# Designing a minibinder for an MXAN-0049 immunity protein

The target is an immunity MXAN-0049 protein domain-containing protein from Gammaproteobacteria, and the sequence here may be just one domain of it. The site spans several strands and their neighbouring loops, mixing nonpolar surfaces, exposed backbone and charged side chains.

Target sequence: MKYWMPWPKKEGLRILADIKIDYFNQKTYVDSTHKDSEIIGDLNVDYPLFSGIAGQVFSQRLINKIAKFDPEGVTFQPIKLKLPDGSVNNNWCKIVVSAHVDCIDFKRSELDLDEETGLIDFVDKLVLNEEKADRAGYDIFRLHGRFTSIVVSDRIKQAIESVNPIGIRFKPTDGSDPDWY

Starting binder, 94 residues: MKKKKVKVLLEIYDLNGKLLKRKEYYAEIVEELDPEINLYDAAIDYLAKFGFNEDVEANIYVYDEEKDEFVFAKTFRIPASEIQEIFPLFALLR

Structure prediction before any mutation:
């Protein structure tokens, strides 16, 4: 099966704002009315980037397509974005991905490893072992050894692309892209 | 968007101001993304890799090759829940 890495587009929404996380209620509050805050791009983006949020953030319309597969180890945490006009945007969730899969093909990947820890410092090219990924059986997962990366199955990629999403692209993980970066 | 490898210095404090770790680290910087996004990703990547499990304050310095020094860039307050979302300790027990 093919696997894909979600990737932001240059024209995507970027939110530079003070982030307050209410971990008691598992919600994230973003106050963009602060004088040092900046919203760059269109609020209609399906794959925004927030300074101060570690996880992936998807629009509700992407989530609606993903949720139909009931992906194991995935939950959705609301983001409340207070806009400069005083309104609150609720169309975003952080996705929480708990599955970690050991499927990096170290022989075919181009990676820099930290000499002290043996952990991955830099990825020039990421290639996955599809047989290992298929045996794990997750639709959305993090990579053991590269924890900040998420990977989606081909059916999740297709479901997302079915809505003509704004601000997201997908990098292949099968080694077919000579300019993976 | 392209990535590049950038040397940073991380100073990690607990919320009482105690220095927990000070480390030079090579961060992946995605060109054309805002520095605050790149620097936060670098901090969380480090914290998750090395198993931090408490709320921290992270000071991040970027190496300036012309000056041959680390220049202060940003401070982030990062709750333990953000770190553990990326790499929960129980994932090692599976």
């Amino acid at each position: 099966m093919k696997y894909w890495m979600p990737w932001p587009k240059k024209e995507g929404l970027r939110i530079l704002a003070d982030i307050k996380i209410d971990y008691f209620n598992q919600k994230t509050y973003v106050d963009s009315t602060h004088k040092d805050s900046e919203i760059i791009g269109d609020l209609n983006v399906d794959y925004p980037l927030f300074s101060g949020i570690a996880g992936q953030v998807f629009s509700q319309r992407l989530i609606n397509k993903i949720a139909k597969f009931d992906p194991e180890g995935v939950t959705f945490q609301p983001i409340k974005l207070k806009l400069p006009d005083g309104s609150v945007n609720n169309n975003w969730c952080k996705i929480v991905v708990s599955a970690h899969v050991d499927c990096i093909d170290f022989k075919r990947s181009e990676l820099d490893l930290d000499e002290e820890t043996g952990l991955i410092d830099f990825v020039d090219k990421l290639v996955l072992n599809e047989e290992k990924a298929d045996r794990a059986g997750y639709d959305i997962f993090r990579l053991h050894g590269r924890f900040t990366s998420i990977v989606v199955s081909d059916r999740i990629k297709q479901a997302i692309e079915s809505v003509n999403p704004i601000g997201i692209r997908f990098k292949p993980t099968d080694g077919s892209d000579p300019d993976w970066y | 968007m392209k990535k590049k490898k950038v040397k940073v210095l991380l100073e990690i404090y607990d919320l009482n101001g105690k220095l927990l770790k000070r480390k030079e680290y090579y961060a992946e910087i995605v060109e054309e993304l805002d520095p605050e996004i790149n620097l936060y990703d670098a901090a969380i990547d480090y914290l998750a890799k090395f198993g931090f499990n408490e709320d921290v304050e992270a000071n991040i310095y970027v190496y300036d090759e012309e000056k041959d020094e680390f220049v202060f860039a940003k401070t982030f307050r990062i709750p333990a829940s953000e770190i553990q979302e990326i790499f929960p300790l129980f994932a090692l027990l599976r």

All structures and outcomes here are unverified predictions from a structural model, not measurements. Each trial makes substitutions in the parent sequence, the best design up to that point, and is compared with it.

## Helix 2, helix 1 and the nearby strands

Trial 1. Binder Phe87, in the loop after helix 2, rests against target Phe147. Gain, loss or no change from F87I?

Result: A predicted gain, and F87I enters the parent sequence. Ile87 still touches Phe147, while binder Phe50 picks up target Glu116 and binder Lys49 leaves Phe147. A compact, branched side chain may fit this nonpolar spot better than a ring, though the contacts do not clearly explain the gain.

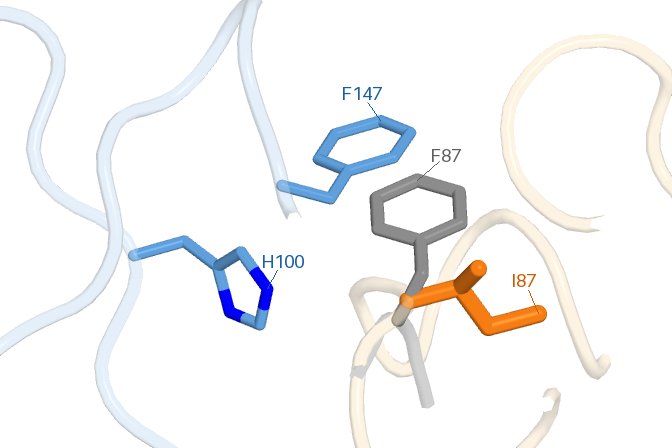
F87I near target His100 and Phe147, with the old side chain gray, the new one orange and target residues blue. Throughout, dashed lines are the polar contacts of just the one model drawn; some don't hold up in repeat predictions, and the text doesn't count them.

Trial 2. Binder Tyr25 in strand 2 and Asp45 in helix 1 only graze target Asp121 and Thr148, respectively. Binder Glu82 in helix 2 touches target Ile21, hydrogen-bonds to the Ala54 backbone and forms a salt bridge with Lys94. Is Y25F+D45S+E82K a good idea or a bad idea for binding?

Result: A bad idea; predicted binding drops sharply, and the parent stays. No reliable binding mode emerges. Lys82 would face target Lys94 with a like charge, a plausible cause, but any of the substitutions could contribute.

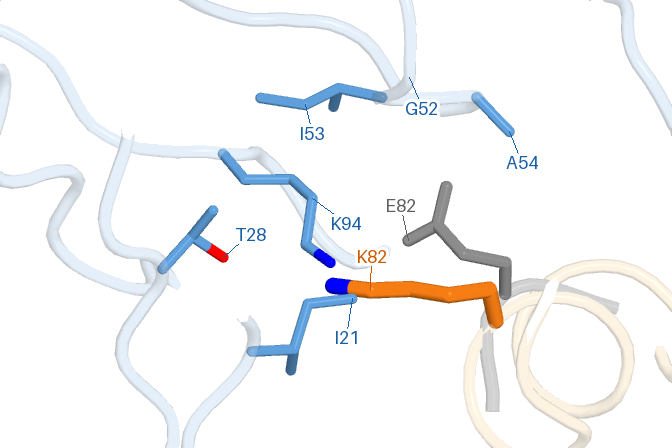
E82K, with the variant laid onto the earlier design's pose, near target Ile21, Ala54 and Lys94.

Trial 3. Binder Asp45 lies at the edge of contact with target Thr148. Would you expect D45L alone to help this binder engage the target?

Result: No, it should greatly hinder engagement, and it is dropped. The model cannot place the binder with confidence. So faint a contact does not explain this, but target Arg146 is nearby and may favor a carboxylate over a nonpolar side chain.

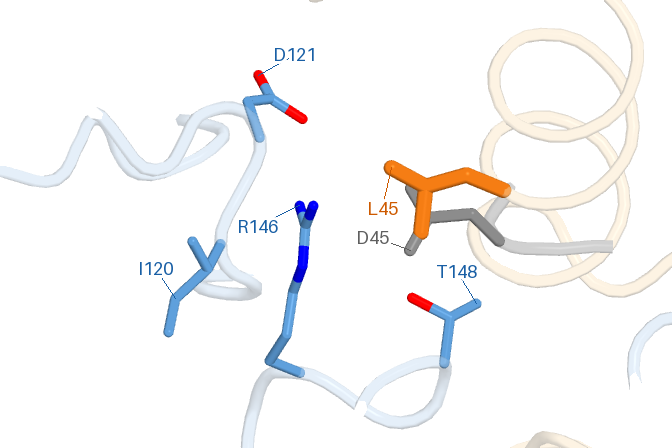
D45L near target Asp121, Arg146 and Thr148.

Trial 4. Binder Tyr25 skims target Asp121, and binder Leu33, in a loop, touches target Leu49. Binder Glu28 in strand 2 lies against target Phe122, hydrogen-bonds to the Val123 backbone and pairs with Arg146. Does Y25E+E28D+L33V bring a gain, a loss or no change?

Result: A large predicted loss, with no dependable pose, so the parent stands. The shorter Asp28 and Val33 may fall short of their partners, and Glu25 may repel target Asp121. These effects cannot be separated.

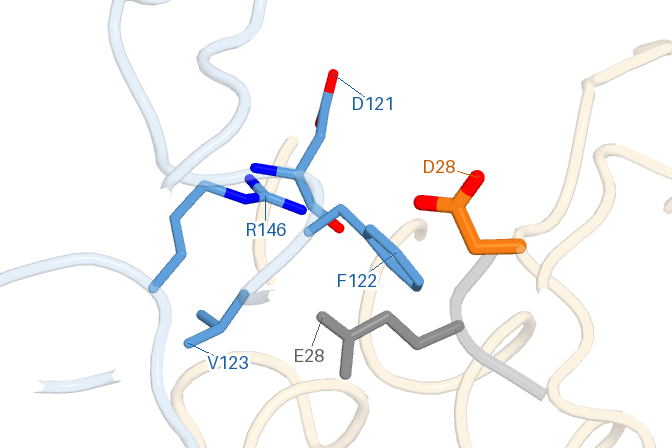
E28D near target Phe122, Val123 and Arg146.

## Around the target's Ala54 loop

Trial 5. Binder Asp41, in helix 1, just brushes target Ile53. Good idea or bad idea for binding: D41Y?

Result: A good idea; predicted affinity rises, and D41Y is carried forward. Tyr41 settles against target Ala54. Binder Ile86 also reaches Ala54, Tyr40 hydrogen-bonds to its backbone, and Glu85 leans on target Lys94, although binder Ser81 loses a hydrogen bond to target Tyr23. A ring probably covers this nonpolar loop better than a short, charged side chain.

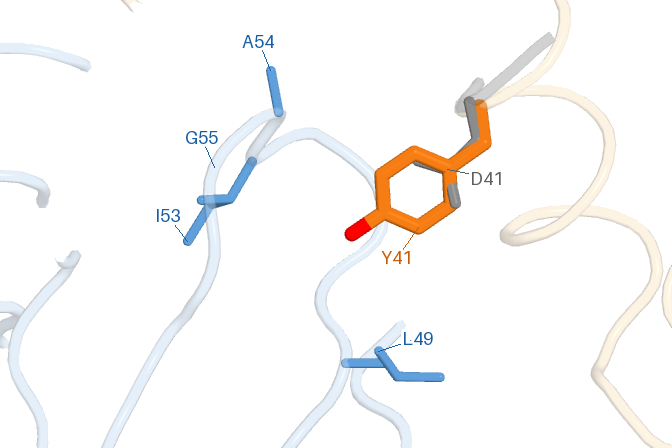
D41Y near target Leu49, Ile53, Ala54 and Gly55.

Trial 6. Binder Phe50 in helix 1 lies on target Thr117, and binder Phe76 in strand 4 grazes target Ser51. Binder Glu82 contacts target Ile21, Ala54 and Lys94. Should F50I+F76W+E82W help the binder engage?

Result: No, engagement is expected to suffer badly, and the parent is kept. Trp82 spreads over target Ile19, Ile21 and Gly52 but gives up the hydrogen bond and salt bridge. Ile50 scarcely reaches Thr117, Trp76 remains peripheral, and binder Tyr40 loses Ala54. New packing and new hydrogen bonds from binder Asp45 and Ser81 apparently cannot compensate, though no single substitution can be blamed.

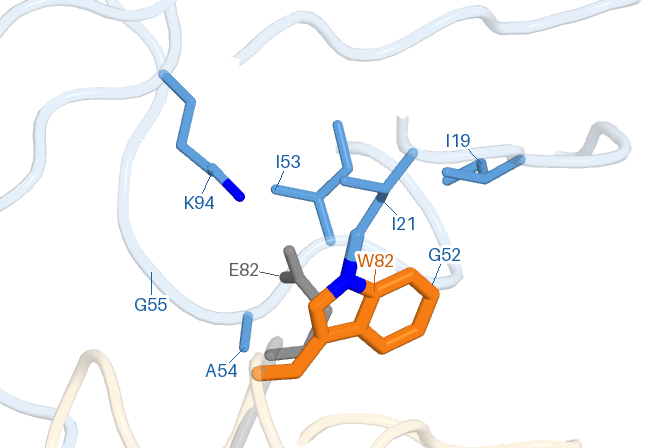
E82W near target Ile19, Ile21, Gly52, Ala54 and Lys94.

## Helix 1 and the flanking loops

Trial 7. Binder Lys49, in helix 1, lies along target Leu119, hydrogen-bonds to the Ile120 backbone and forms a salt bridge with Asp121. Gain, loss or no change from K49Q?

Result: A large loss is predicted, and the parent is unchanged. Gln49 keeps only the Leu119 contact, while binder Tyr41, Asp45 and Ser81 gain hydrogen bonds elsewhere. The likely cost, in this parent, is leaving Asp121 without its positive partner and Ile120 without its hydrogen bond.

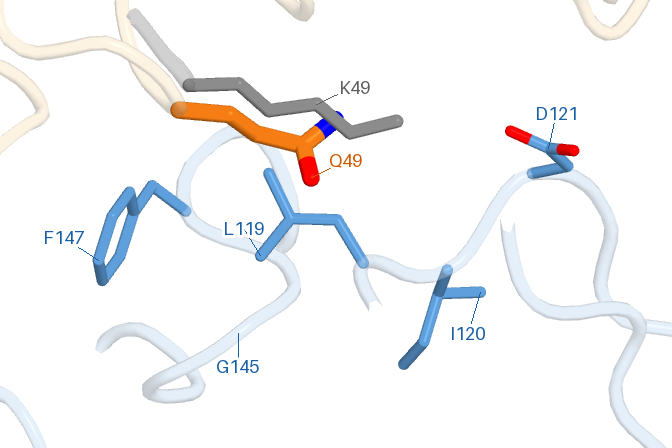
K49Q near target Leu119, Ile120 and Asp121.

Trial 8. Binder Asp34, in a loop, forms a salt bridge with target Arg14. Binder Ala48 in helix 1 is only just in reach of target Phe147, and Pro88, after helix 2, sits against target His100 and Phe147. Is D34M+A48V+P88L good or bad for binding?

Result: Bad; predicted binding falls steeply, no convincing pose is found, and the substitutions are discarded. Met34 removes a charge, Val48 adds bulk, and Leu88 loosens a backbone that proline restrained. Any of these might be responsible.

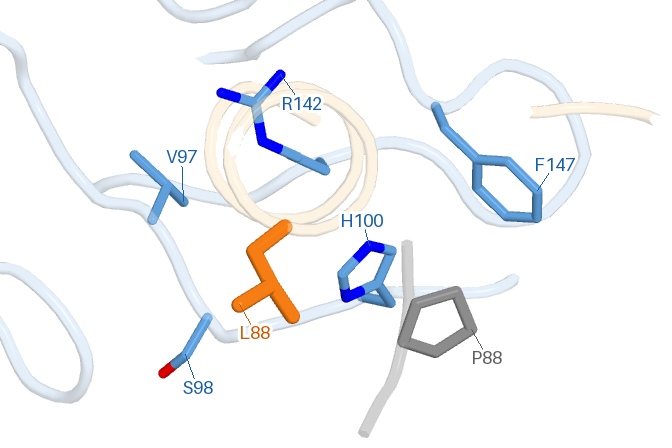
P88L, with the variant laid onto the earlier design's pose, near target His100, Arg142 and Phe147.

Trial 9. Binder Lys49 still contacts target Leu119, Ile120 and Asp121. Would you expect K49D to help engagement?

Result: No, it should hinder it severely, so Lys49 stays. The binder's placement becomes uncertain. Aspartate is probably too short for the backbone hydrogen bond, and it would bring a negative charge toward target Asp121.

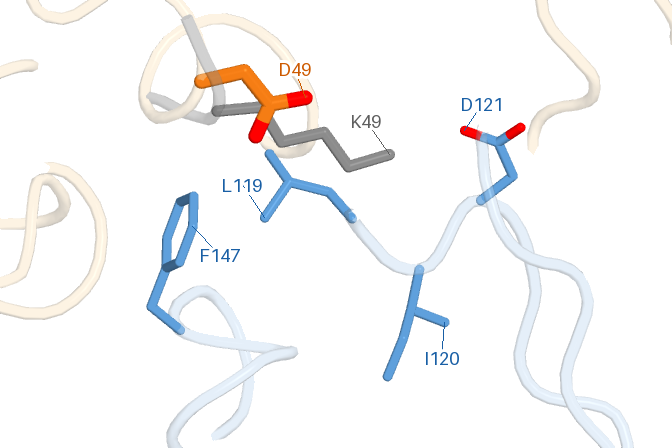
K49D near target Leu119, Ile120, Asp121 and Phe147.

Trial 10. Binder Glu32, in a loop, touches target Lys10. Binder Tyr46 in helix 1 has no consistent partner, and Lys49 holds target Leu119, Ile120 and Asp121. Is E32H+Y46K+K49Q a gain, a loss or no change?

Result: A predicted gain, and all three substitutions join the parent sequence. Lys46 forms salt bridges with target Asp114 and Asp121. Gln49 touches target Thr117 and Leu119 and hydrogen-bonds to Thr117, Asp121 and the Ile120 backbone. His32 keeps target Lys10 and adds Tyr181, while binder Lys23 gains a salt bridge to Asp114.

K49Q fared poorly alone, so context matters. Lys46 may take over the charge pairing, leaving Gln49 to supply hydrogen bonds, although Y46K is not tested by itself.

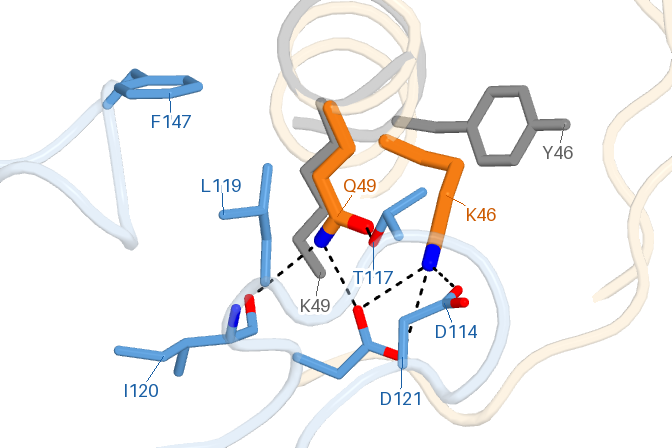
K49Q and Y46K near target Asp114, Thr117, Leu119, Ile120 and Asp121.

## Helix 2 at the target's Lys94 strand

Trial 11. Binder Glu85, in helix 2, lies against target Lys94 and Val96 and forms a salt bridge with the lysine. Is E85Q a good or a bad idea for binding?

Result: Neither, really. Predicted binding holds about steady, and the parent keeps Glu85. Gln85 hydrogen-bonds to target Gln77 and Lys94, and binder Asp34 regains its salt bridge with target Arg14. Hydrogen bonds seem an adequate replacement for the charge here.

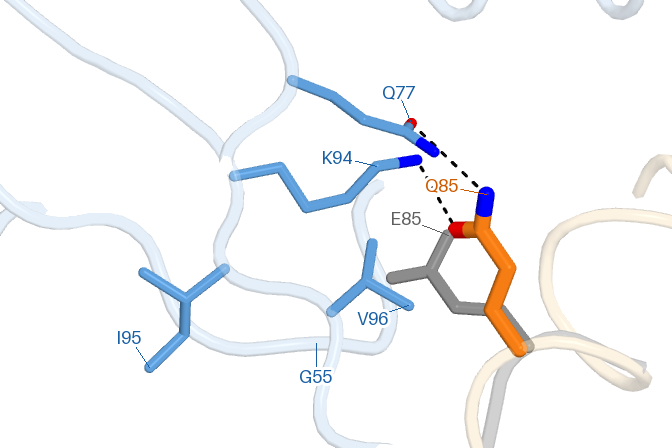
E85Q near target Gln77, Lys94 and Val96.

## The target's acidic patch

Trial 12. Binder Tyr25, in strand 2, makes only glancing contact with target Asp121. Would you expect Y25K to help the binder engage?

Result: No, it should hinder engagement considerably, and Tyr25 is retained. Lys25 forms salt bridges with target Asp114 and Asp121, but binder Lys23 and Lys46 both lose Asp114. The extra lysine may merely compete for partners already taken. The tyrosine ring might also support the binder's own fold.

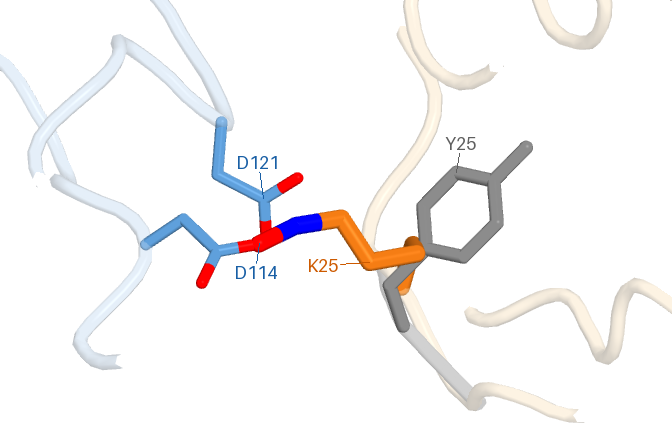
Y25K near target Asp114 and Asp121.

Trial 13. Binder Gln49 hydrogen-bonds to target Thr117, Asp121 and the Ile120 backbone, and rests on Thr117 and Leu119. Gain, loss or no change from Q49N?

Result: A large predicted loss, so Gln49 remains. Asn49 touches only Leu119. It has the same amide on a side chain one carbon shorter, which suggests that reach is essential.

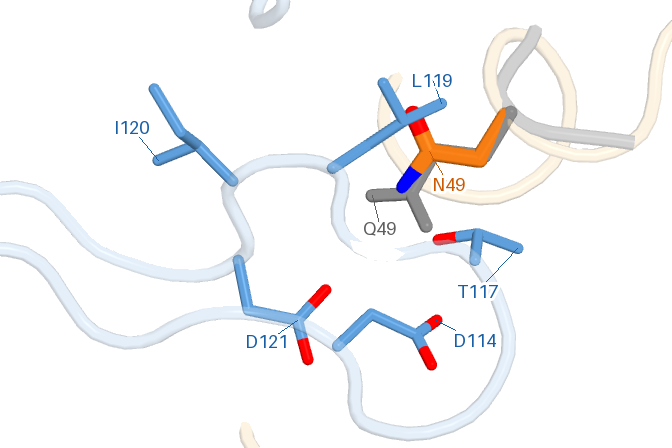
Q49N near target Thr117, Leu119, Ile120 and Asp121.

Trial 14. Binder Lys5, in strand 1, forms a salt bridge with target Asp112 and lies against Phe122. Is K5L good or bad for binding?

Result: Bad; predicted affinity drops heavily, with no trustworthy pose, and the parent stands. Leucine could offer Phe122 a nonpolar surface but cannot pair with Asp112. Lysine's carbon chain and charged tip probably serve both.

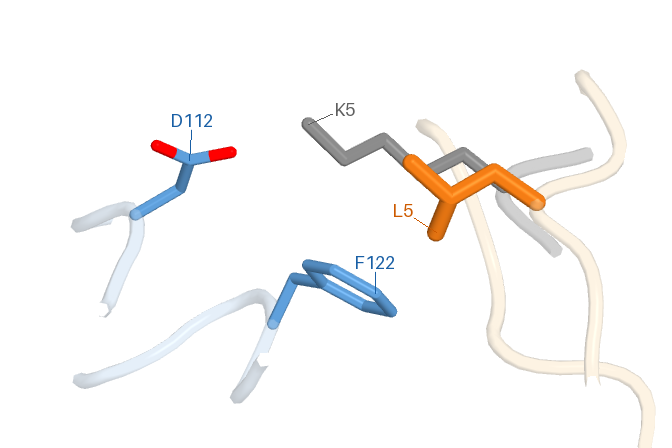
K5L near target Asp112 and Phe122.

## The rim near the target's chain ends

Trial 15. Binder His32 touches target Lys10 and Tyr181. Would you expect H32E, which restores the original residue, to help engagement?

Result: No, predicted engagement seems largely unaffected, and the parent keeps His32. Glu32 holds Lys10 but loses Tyr181, while binder Met1 shifts from target Trp7 to Lys9 and Lys10. This rim appears tolerant, which suggests that the gain in trial 10 comes mainly from Y46K+K49Q.

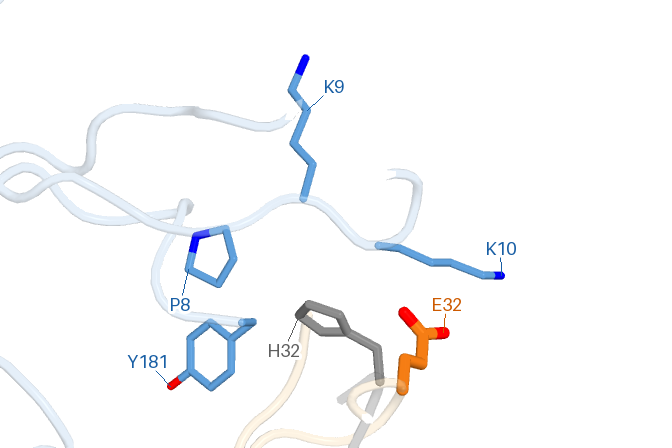
H32E near target Lys10 and Tyr181.

## The complete interface

The best design is the one from trial 10, carrying E32H+D41Y+Y46K+K49Q+F87I. It is predicted to bind far better than the starting design, and its interface is modelled with confidence.

Final sequence: MKKKKVKVLLEIYDLNGKLLKRKEYYAEIVEHLDPEINLYYAAIDKLAQFGFNEDVEANIYVYDEEKDEFVFAKTFRIPASEIQEIIPLFALLR

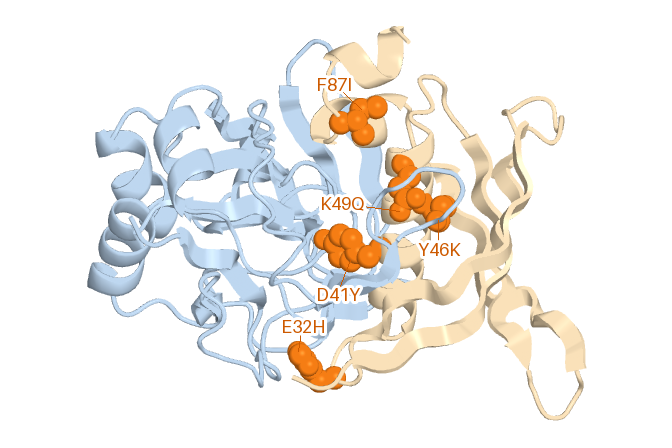
The whole final complex, with the target pale blue, the binder pale orange and side chains that differ from the start as orange spheres.

At the target's acidic patch, the predictions favor well-placed positive charges: binder Lys5 for Asp112, Lys23 for Asp114 and Glu116, and Lys46 for Asp114 and Asp121. With Lys46 present, binder position 49 suits glutamine, long enough to reach target Thr117, the Ile120 backbone and Asp121. Without Lys46, lysine does better there.

The target's basic residues favor acidic partners. In the final model, binder Glu28 and Asp45 pair with target Arg146, and Glu82 pairs with target Lys94, though Glu28 and Glu82 are only ever changed alongside other residues.

The target's Gly52 to Ala54 loop favors binder Tyr40 and Tyr41, which between them provide packing and hydrogen bonds to its backbone. Target Phe147 suits the compact nonpolar side chains of binder Ile87 and Pro88. Binder positions 32 and 85 tolerate the polar alternatives tried.

The predictions argue against leucine at binder positions 5 and 45, short side chains at 49, and an extra lysine at 25, where new salt bridges come at the expense of existing ones.